Mutating a nanobody against the competence protein ComFB

The nanobody covered a mostly helical surface of ComFB, a competence protein from Bacillota. Two helical stretches supplied a hydrophobic patch of tyrosine, valine, alanine and isoleucine side chains, bordered by polar residues and a short loop. All structures and outcomes here came from prediction, and none was measured.

The target sequence was: MVVNYMEEIVENYLNNVLKTDKTYADTCKCSSCMDDMMAKALNNLKPYYITTKKGEIFAEYSSLETQHQAEVITEVIKAIEFVTKNKKHQ

The starting nanobody was: QVQLVETGGGLVQPGGSLRLSCTASGFSSINVIQTWYRQAPGKQRELVAVIGPKGSGTNYTDSVRGRFTISRDNTKNMVYLQMNSLKPEDTAVYYCNVFMDISWGQGTQVTVSS

Predicted structure:
Amino acid sequence: MVVNYMEEIVENYLNNVLKTDKTYADTCKCSSCMDDMMAKALNNLKPYYITTKKGEIFAEYSSLETQHQAEVITEVIKAIEFVTKNKKHQ
Amino acid sequence: QVQLVETGGGLVQPGGSLRLSCTASGFSSINVIQTWYRQAPGKQRELVAVIGPKGSGTNYTDSVRGRFTISRDNTKNMVYLQMNSLKPEDTAVYYCNVFMDISWGQGTQVTVSS
Repeated sequence: MVVNYMEEIVENYLNNVLKTDKTYADTCKCSSCMDDMMAKALNNLKPYYITTKKGEIFAEYSSLETQHQAEVITEVIKAIEFVTKNKKHQ
Repeated sequence: QVQLVETGGGLVQPGGSLRLSCTASGFSSINVIQTWYRQAPGKQRELVAVIGPKGSGTNYTDSVRGRFTISRDNTKNMVYLQMNSLKPEDTAVYYCNVFMDISWGQGTQVTVSS
């Protein structure tokens, strides 16, 4: 099955940042705002399509994730900032 | 106890340069992602630059791309922000942080004015 691994990476970073970083304690975490943050970040990142096989996880995916970390974190934080500045509810 | 101390701020004329330093204690910075943020008076704190583990990969917000450079010296456990071609719009308190860390230092003031 072909999946965009960038969706999993972004979701993990976004959830961890919003859960643990006091900077974002006042950030709305409703499903609509979370979806907006996911969409904003993903639209500014190139997809990273992978295949899943026989329950094996390819070790090189971990290495490729490391190569993209600064880019992904940049877009996740920018997405939080964008949605916070432009939120549509109280 | 993890602490980050920002230094190197000051008053500089437009077009000038400054190098900010982030000194880390209580952890090794080589395996973490470090960030610079800034906050101008009356504005929300914004991301400036990101450096990945072991000095791999860097990225910048668009307003500073091409003018600022983030770097790491692993032997000194320090992260730097080289700021060139400074503009009045760069006036802010600058903070370094470890990504996912909940601690903020006092920051270092950068003022760009004639």

Numbering runs sequentially along each chain, without an antibody scheme. Every mutation was in the nanobody, and each mutant was built on and compared with the working design, meaning the best one so far.

The first mutant changed glycine 57 to valine and asparagine 59 to aspartate in CDR2, and the predicted effect was strongly negative. Gly57 had grazed target Ala70, while Asn59 had rested against target Ala70, Glu71 and Thr74. The mutant could not be placed reliably. A negative charge beside target Glu71 may have been unfavorable, but the valine could also have been responsible.

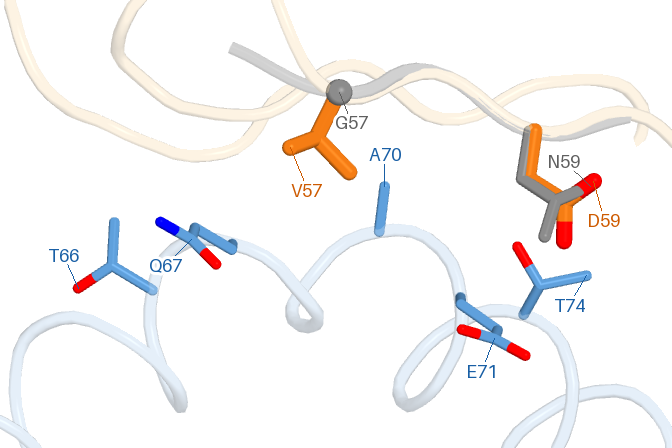
Asparagine 59 to aspartate and glycine 57 to valine, overlaid on the earlier pose near target Ala70, Glu71 and Thr74, with old side chains gray, new ones orange and target residues blue. In every panel, a dashed line is a polar contact in that particular model; the discussion ignores those that don't recur across predictions.

Combining isoleucine 33 to alanine, asparagine 59 to phenylalanine and methionine 100 to leucine gave a mutant that was inferior by the score. In CDR1, Ile33 had touched target Gln69 and Ile73, and in CDR3, Met100 had touched target Asn16 and Val17. Alanine probably gave up hydrophobic contact, though no dependable pose emerged to show it.

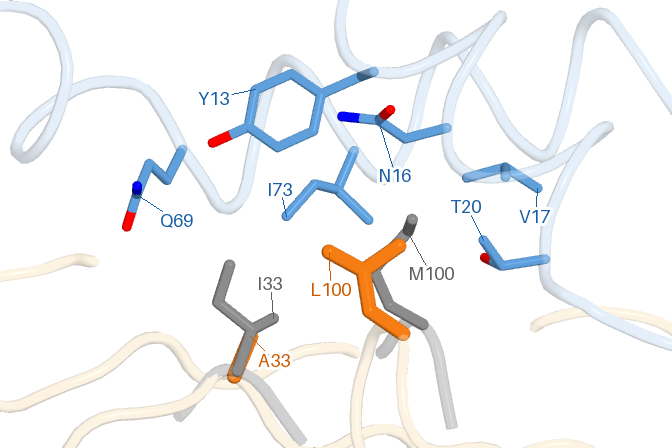
Methionine 100 to leucine and isoleucine 33 to alanine, overlaid on the earlier pose near target Asn16, Val17, Gln69 and Ile73.

Proline 53 to lysine with phenylalanine 99 to leucine had a negative predicted effect. Pro53 had only brushed target Gln69, but Phe99 in CDR3 had bridged both helices through target Tyr13, Val17, Ile73 and Ile77. The new binding geometry was uncertain. Leucine may have been too small to replace the ring.

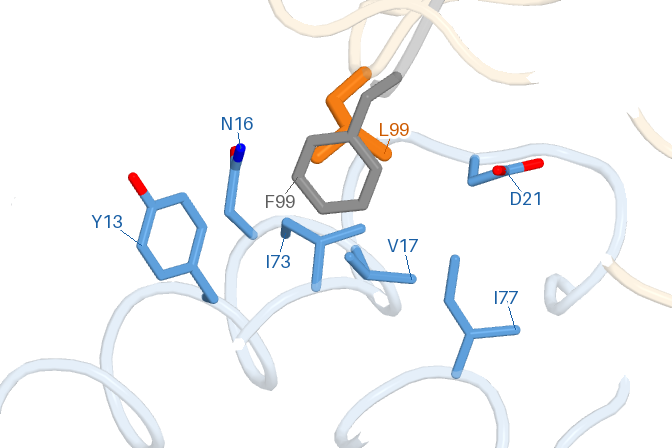
Phenylalanine 99 to leucine among target Tyr13, Val17, Ile73 and Ile77.

Methionine 100 to leucine alone was superior by the score and became the working design. Leucine kept the contacts with target Asn16 and Val17, while the binder's Ile33 lost target Gln69 and its Tyr37 lost a hydrogen bond to target Tyr24. These contacts did not explain the gain, although a less flexible side chain may have helped.

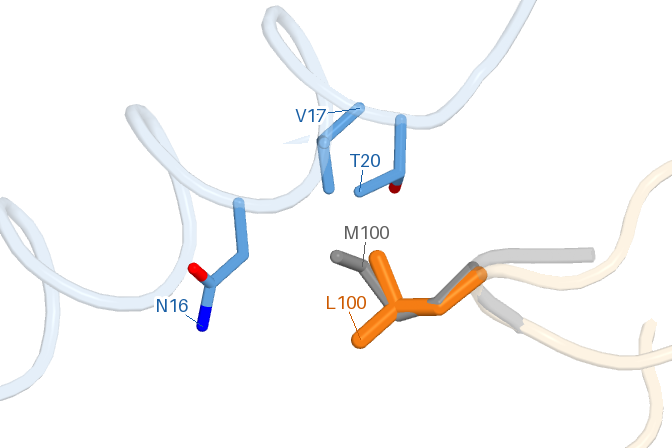
Methionine 100 to leucine beside target Asn16, Val17 and Thr20.

For serine 28 to threonine with isoleucine 33 to tryptophan, the predicted effect was positive, and both were carried forward. Position 28 had no lasting target contact either way. Where Ile33 had reached only target Ile73, tryptophan also covered Thr66, Gln69 and Ala70. Hydrogen bonds appeared from the binder's Thr58 backbone to target Gln67 and from its Asn59 to target Thr74. Binder Val50 lost target Ile73 and Thr74, and binder Arg65 no longer sat near the like-charged target Lys78. The broad indole lying along the helix was the likelier cause of the gain, though it was not tested alone.

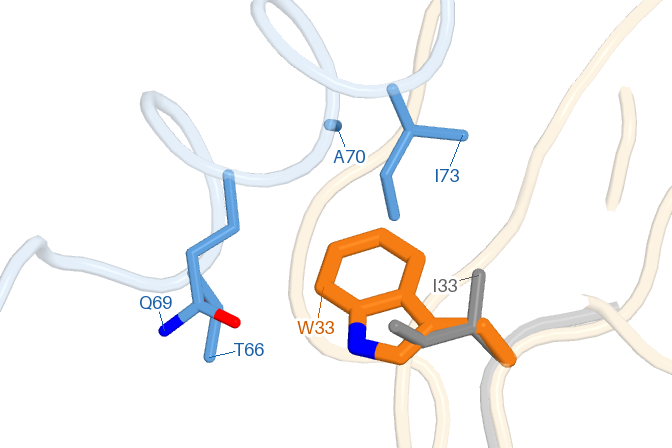
Isoleucine 33 to tryptophan beside target Thr66, Gln69, Ala70 and Ile73.

Glycine 55 to serine plus glycine 57 to aspartate was inferior by the score. Position 55 stayed clear of the target, while Asp57 turned a glancing contact into a hydrogen bond with target Thr66. However, the binder's Trp33 and Ser56 both lost that threonine, and binder Arg45 replaced Trp104 in bonding to target Thr23. The new bonds apparently did not repay those losses.

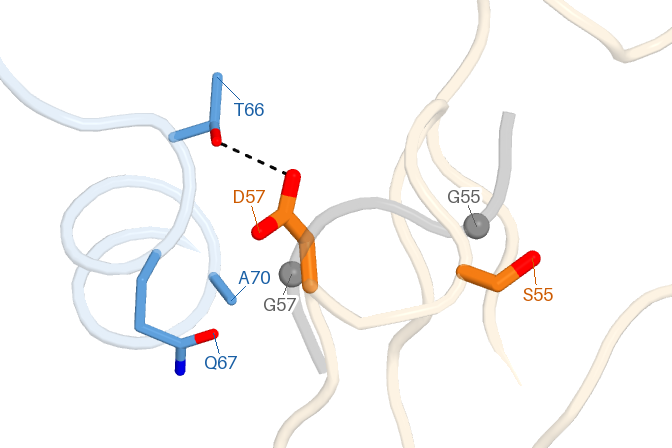
Glycine 57 to aspartate and glycine 55 to serine, with target Thr66, Gln67 and Ala70.

Changing leucine 100 to tyrosine and isoleucine 102 to tyrosine had a strongly negative predicted effect. Tyr100 still met target Asn16 and Val17, but Tyr102 hardly reached target Asp21, against which isoleucine had rested. That loss seemed small for such a drop, so perhaps the rings were too bulky for this part of CDR3.

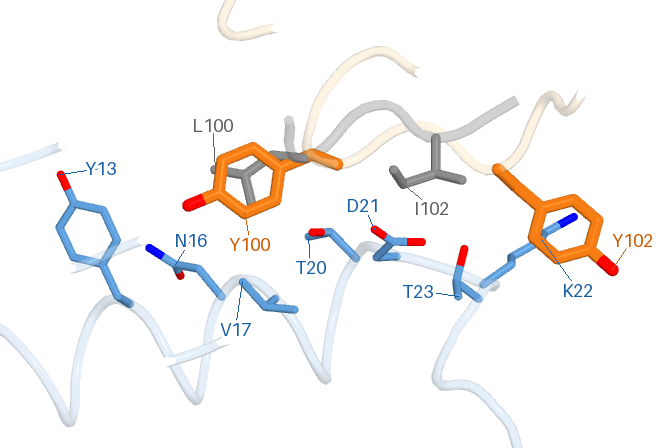
Leucine 100 to tyrosine and isoleucine 102 to tyrosine near target Asn16, Val17 and Asp21.

Tryptophan 33 to valine was inferior by the score. Valine kept target Gln69 and Ile73 but gave up Thr66 and Ala70. Binder Val50 regained its old contacts, while the hydrogen bonds to target Gln67 and Thr74 disappeared. This single mutation showed that tryptophan itself mattered, probably through its reach along the helix.

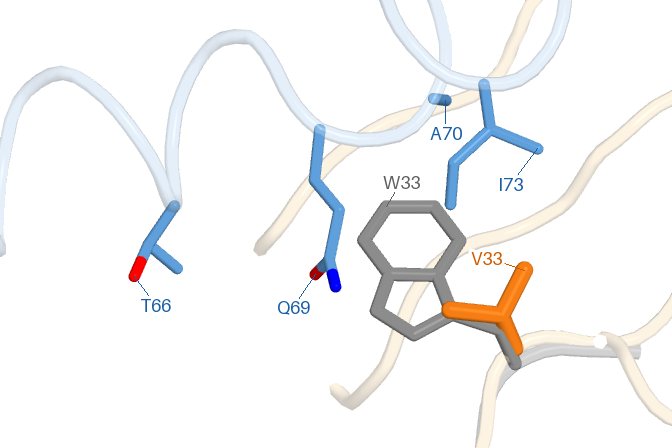
Tryptophan 33 to valine beside target Thr66, Gln69, Ala70 and Ile73.

The next mutant carried tryptophan 33 to tyrosine, phenylalanine 99 to proline and isoleucine 102 to phenylalanine, and was far inferior by the score. Tyr33 kept most of the tryptophan's contacts and bonded to the backbone of target Thr66, and position 102 shifted from target Asp21 to Lys22. Pro99 retained only target Ile73, and binder Gln44 lost its bond to the backbone of target Glu81. Uncovering the hydrophobic patch was plausibly the largest cost.

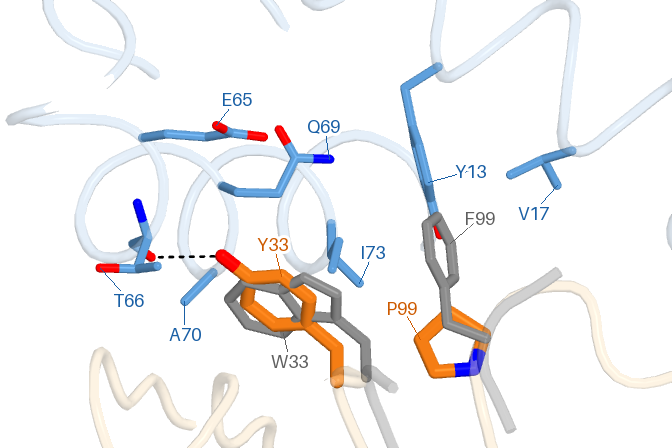
Tryptophan 33 to tyrosine and phenylalanine 99 to proline near target Tyr13, Val17, Thr66 and Ile73.

With valine 50 to glycine, threonine 58 to methionine and asparagine 59 to aspartate, the predicted effect was strongly negative. Val50 had touched target Ala70, Thr58 had bonded through its backbone to target Gln67, and Asn59 had bonded to target Thr74. No reliable complex emerged. Aspartate near target Glu71 was again a suspect, as was the missing valine side chain.

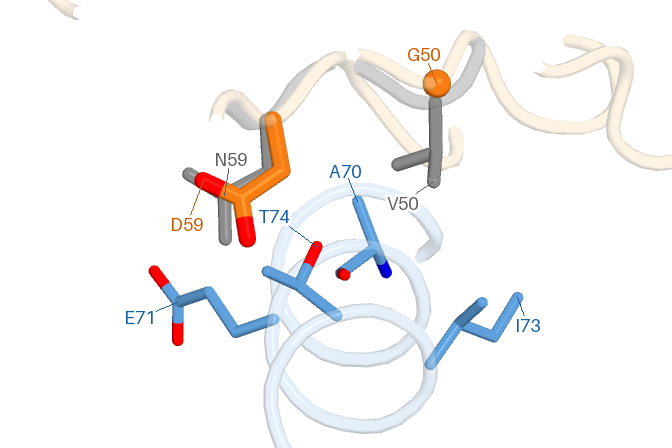
Asparagine 59 to aspartate and valine 50 to glycine, overlaid on the earlier pose near target Ala70, Glu71 and Thr74.

Serine 56 to phenylalanine, glycine 57 to serine and asparagine 59 to glutamine together were far inferior by the score. The original residues had lined the target from Thr66 to Thr74, and the mutant's placement was uncertain. Every replacement was larger, so crowding was one possible reason.

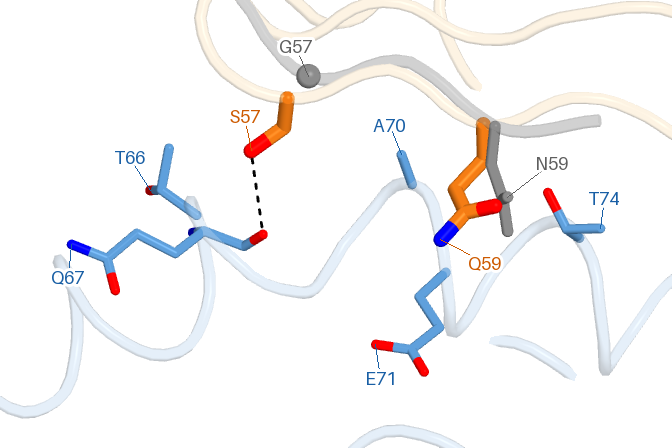
Asparagine 59 to glutamine and glycine 57 to serine near target Thr66, Ala70 and Thr74.

Tryptophan 33 to leucine with serine 56 to asparagine had a large negative predicted effect. Both original residues had leaned on target Thr66, and the mutant found no convincing pose. Leucine presumably could not cover as much helix as the indole.

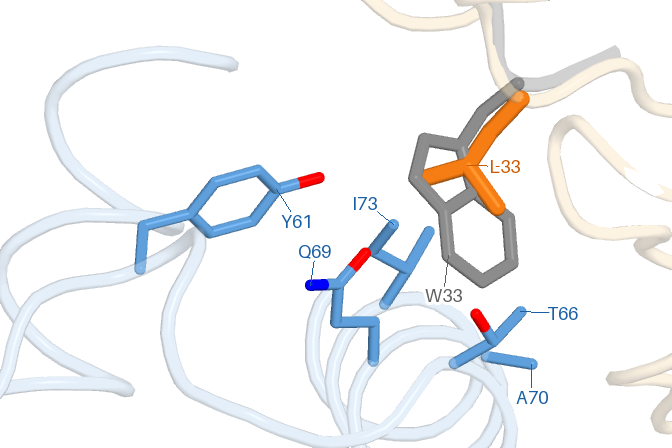
Tryptophan 33 to leucine near target Thr66, Gln69, Ala70 and Ile73.

Pairing tryptophan 33 to alanine with glycine 57 to histidine was far inferior by the score. It removed the ring over target Ala70 and Ile73 and added bulk where glycine had skimmed the surface. Either could have hurt, and the modelled complex was too uncertain to tell.

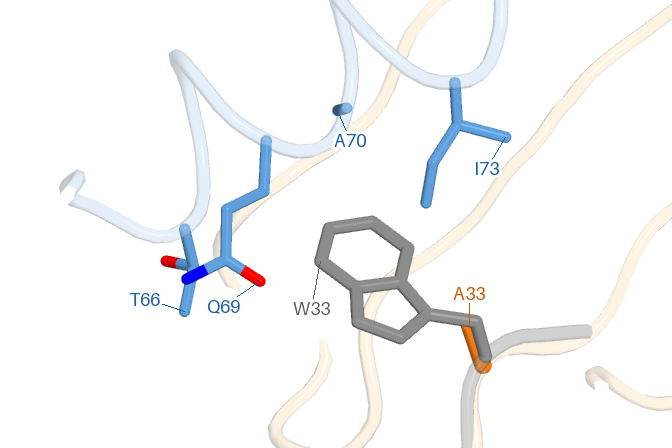
Tryptophan 33 to alanine, overlaid on the earlier pose near target Thr66, Gln69, Ala70 and Ile73.

Threonine 58 to proline, aspartate 101 to asparagine and isoleucine 102 to serine had a positive predicted effect, and all three entered the working design. Ser102 traded contact with target Asp21 for contact with Lys22 and a hydrogen bond to its backbone. Asn101 now grazed target Asp21 and Thr23, and binder Trp104 settled against Thr23. Meanwhile position 58 lost its bond to target Gln67, as proline's lack of a backbone NH might explain, and binder Asn59 lost packing against target Thr74. A small polar residue and less negative charge near target Asp21 may have suited the loop, but no mutation was isolated.

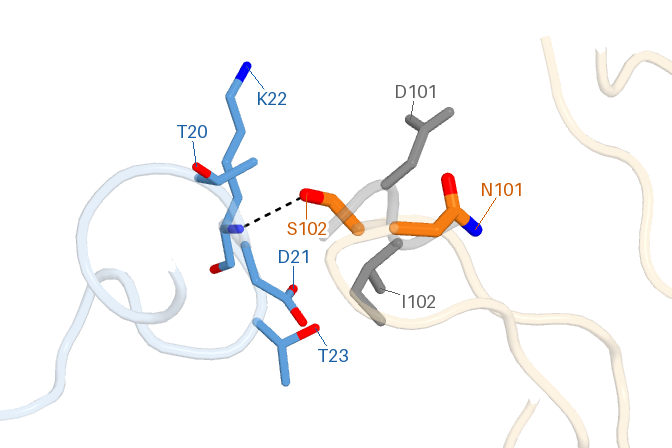
Isoleucine 102 to serine and aspartate 101 to asparagine beside target Asp21, Lys22 and Thr23.

Glycine 55 to serine alone was about level by the score and was not kept. Neither residue made lasting contact with the target.

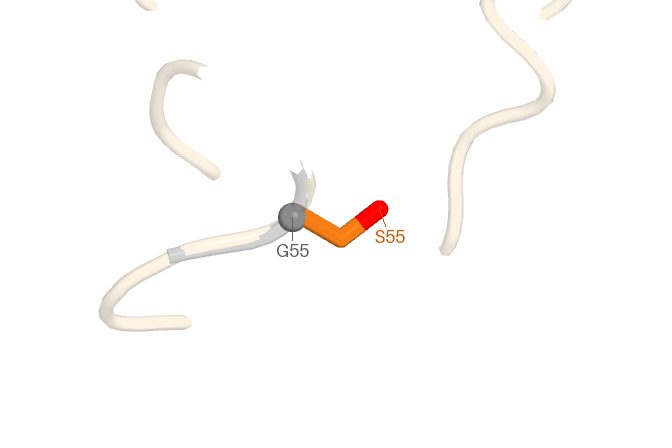
Glycine 55 to serine, with no target residue near enough to draw.

For glycine 52 to asparagine, glycine 55 to serine and glycine 57 to aspartate, the predicted effect was strongly negative. Asn52 gained only a faint contact with target Gln69, Ser55 made none, and Asp57 brushed target Ala70 as glycine had. Over in CDR3, Ser102 lost its bond to the backbone of target Lys22, suggesting a shift in how the nanobody sat.

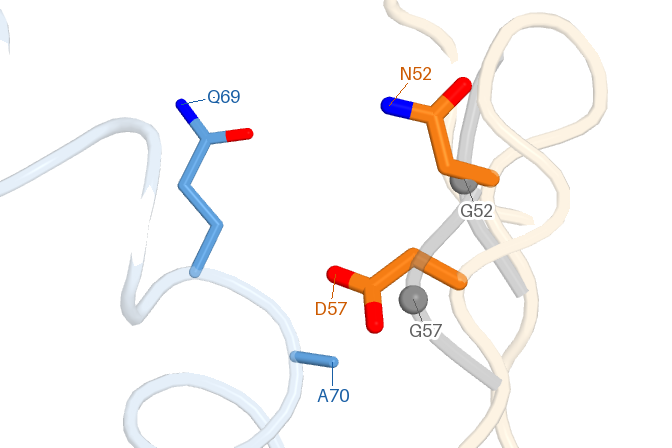
Glycine 57 to aspartate and glycine 52 to asparagine near target Gln69 and Ala70.

On its own, glycine 52 to asparagine was inferior by the score. It gained contact with target Thr66, but binder Trp104 lost its packing against target Thr23. Both mutants containing Asn52 thus weakened contact with the target loop, which hinted that a side chain here disturbed the wider fit.

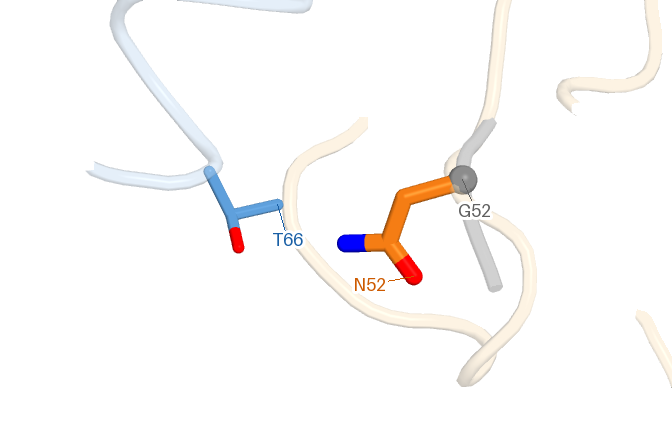
Glycine 52 to asparagine beside target Thr66.

Glycine 57 to aspartate alone had a roughly neutral predicted effect and was not kept. Like glycine, aspartate only grazed target Ala70. Ser55 and Asp57 were therefore each tolerated, yet together they had fared poorly in an earlier working design and had deepened the loss with Asn52.

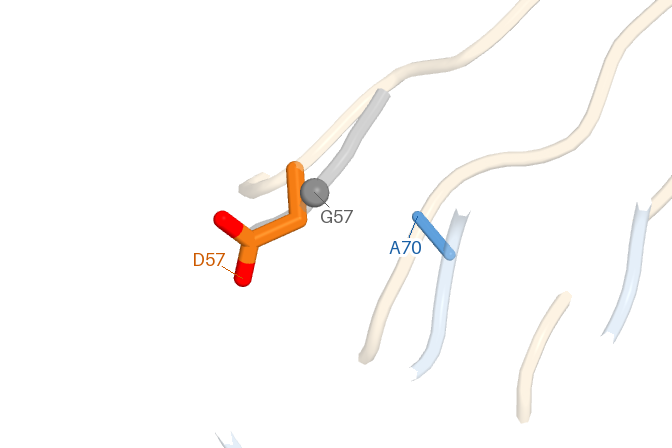
Glycine 57 to aspartate beside target Ala70.

The best design overall was the fourteenth mutant, with Thr28, Trp33, Pro58, Leu100, Asn101 and Ser102. It was far superior to the start by the score, and its interface was predicted with confidence.

Its sequence was: QVQLVETGGGLVQPGGSLRLSCTASGFTSINVWQTWYRQAPGKQRELVAVIGPKGSGPNYTDSVRGRFTISRDNTKNMVYLQMNSLKPEDTAVYYCNVFLNSSWGQGTQVTVSS

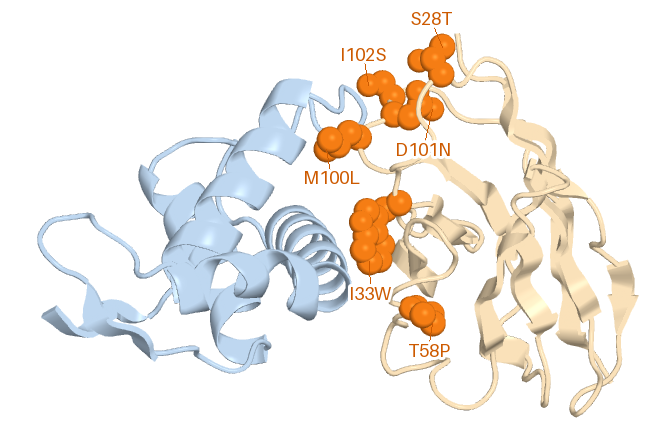
The whole final complex, with ComFB pale blue, the nanobody pale orange and side chains that differ from the start as orange spheres.

The predictions favored large aromatics on the target's helices: Phe99 across target Tyr13, Val17, Ile73 and Ile77, and Trp33 over target Gln69, Ala70 and Ile73. The binder's Leu100, Val50, Tyr37 and Leu47 completed the packing. At the edges they favored neutral hydrogen bonding groups, with Asn59 reaching target Thr74, Ser102 the backbone of target Lys22, Trp104 target Thr23, and Gln44 and the Leu47 backbone target Glu81. They disfavored a smaller residue at binder position 33 and asparagine at 52. On the weaker evidence of combined mutations, they also argued against losing the ring at 99, replacing Asn59, or putting aromatics at 100 and 102.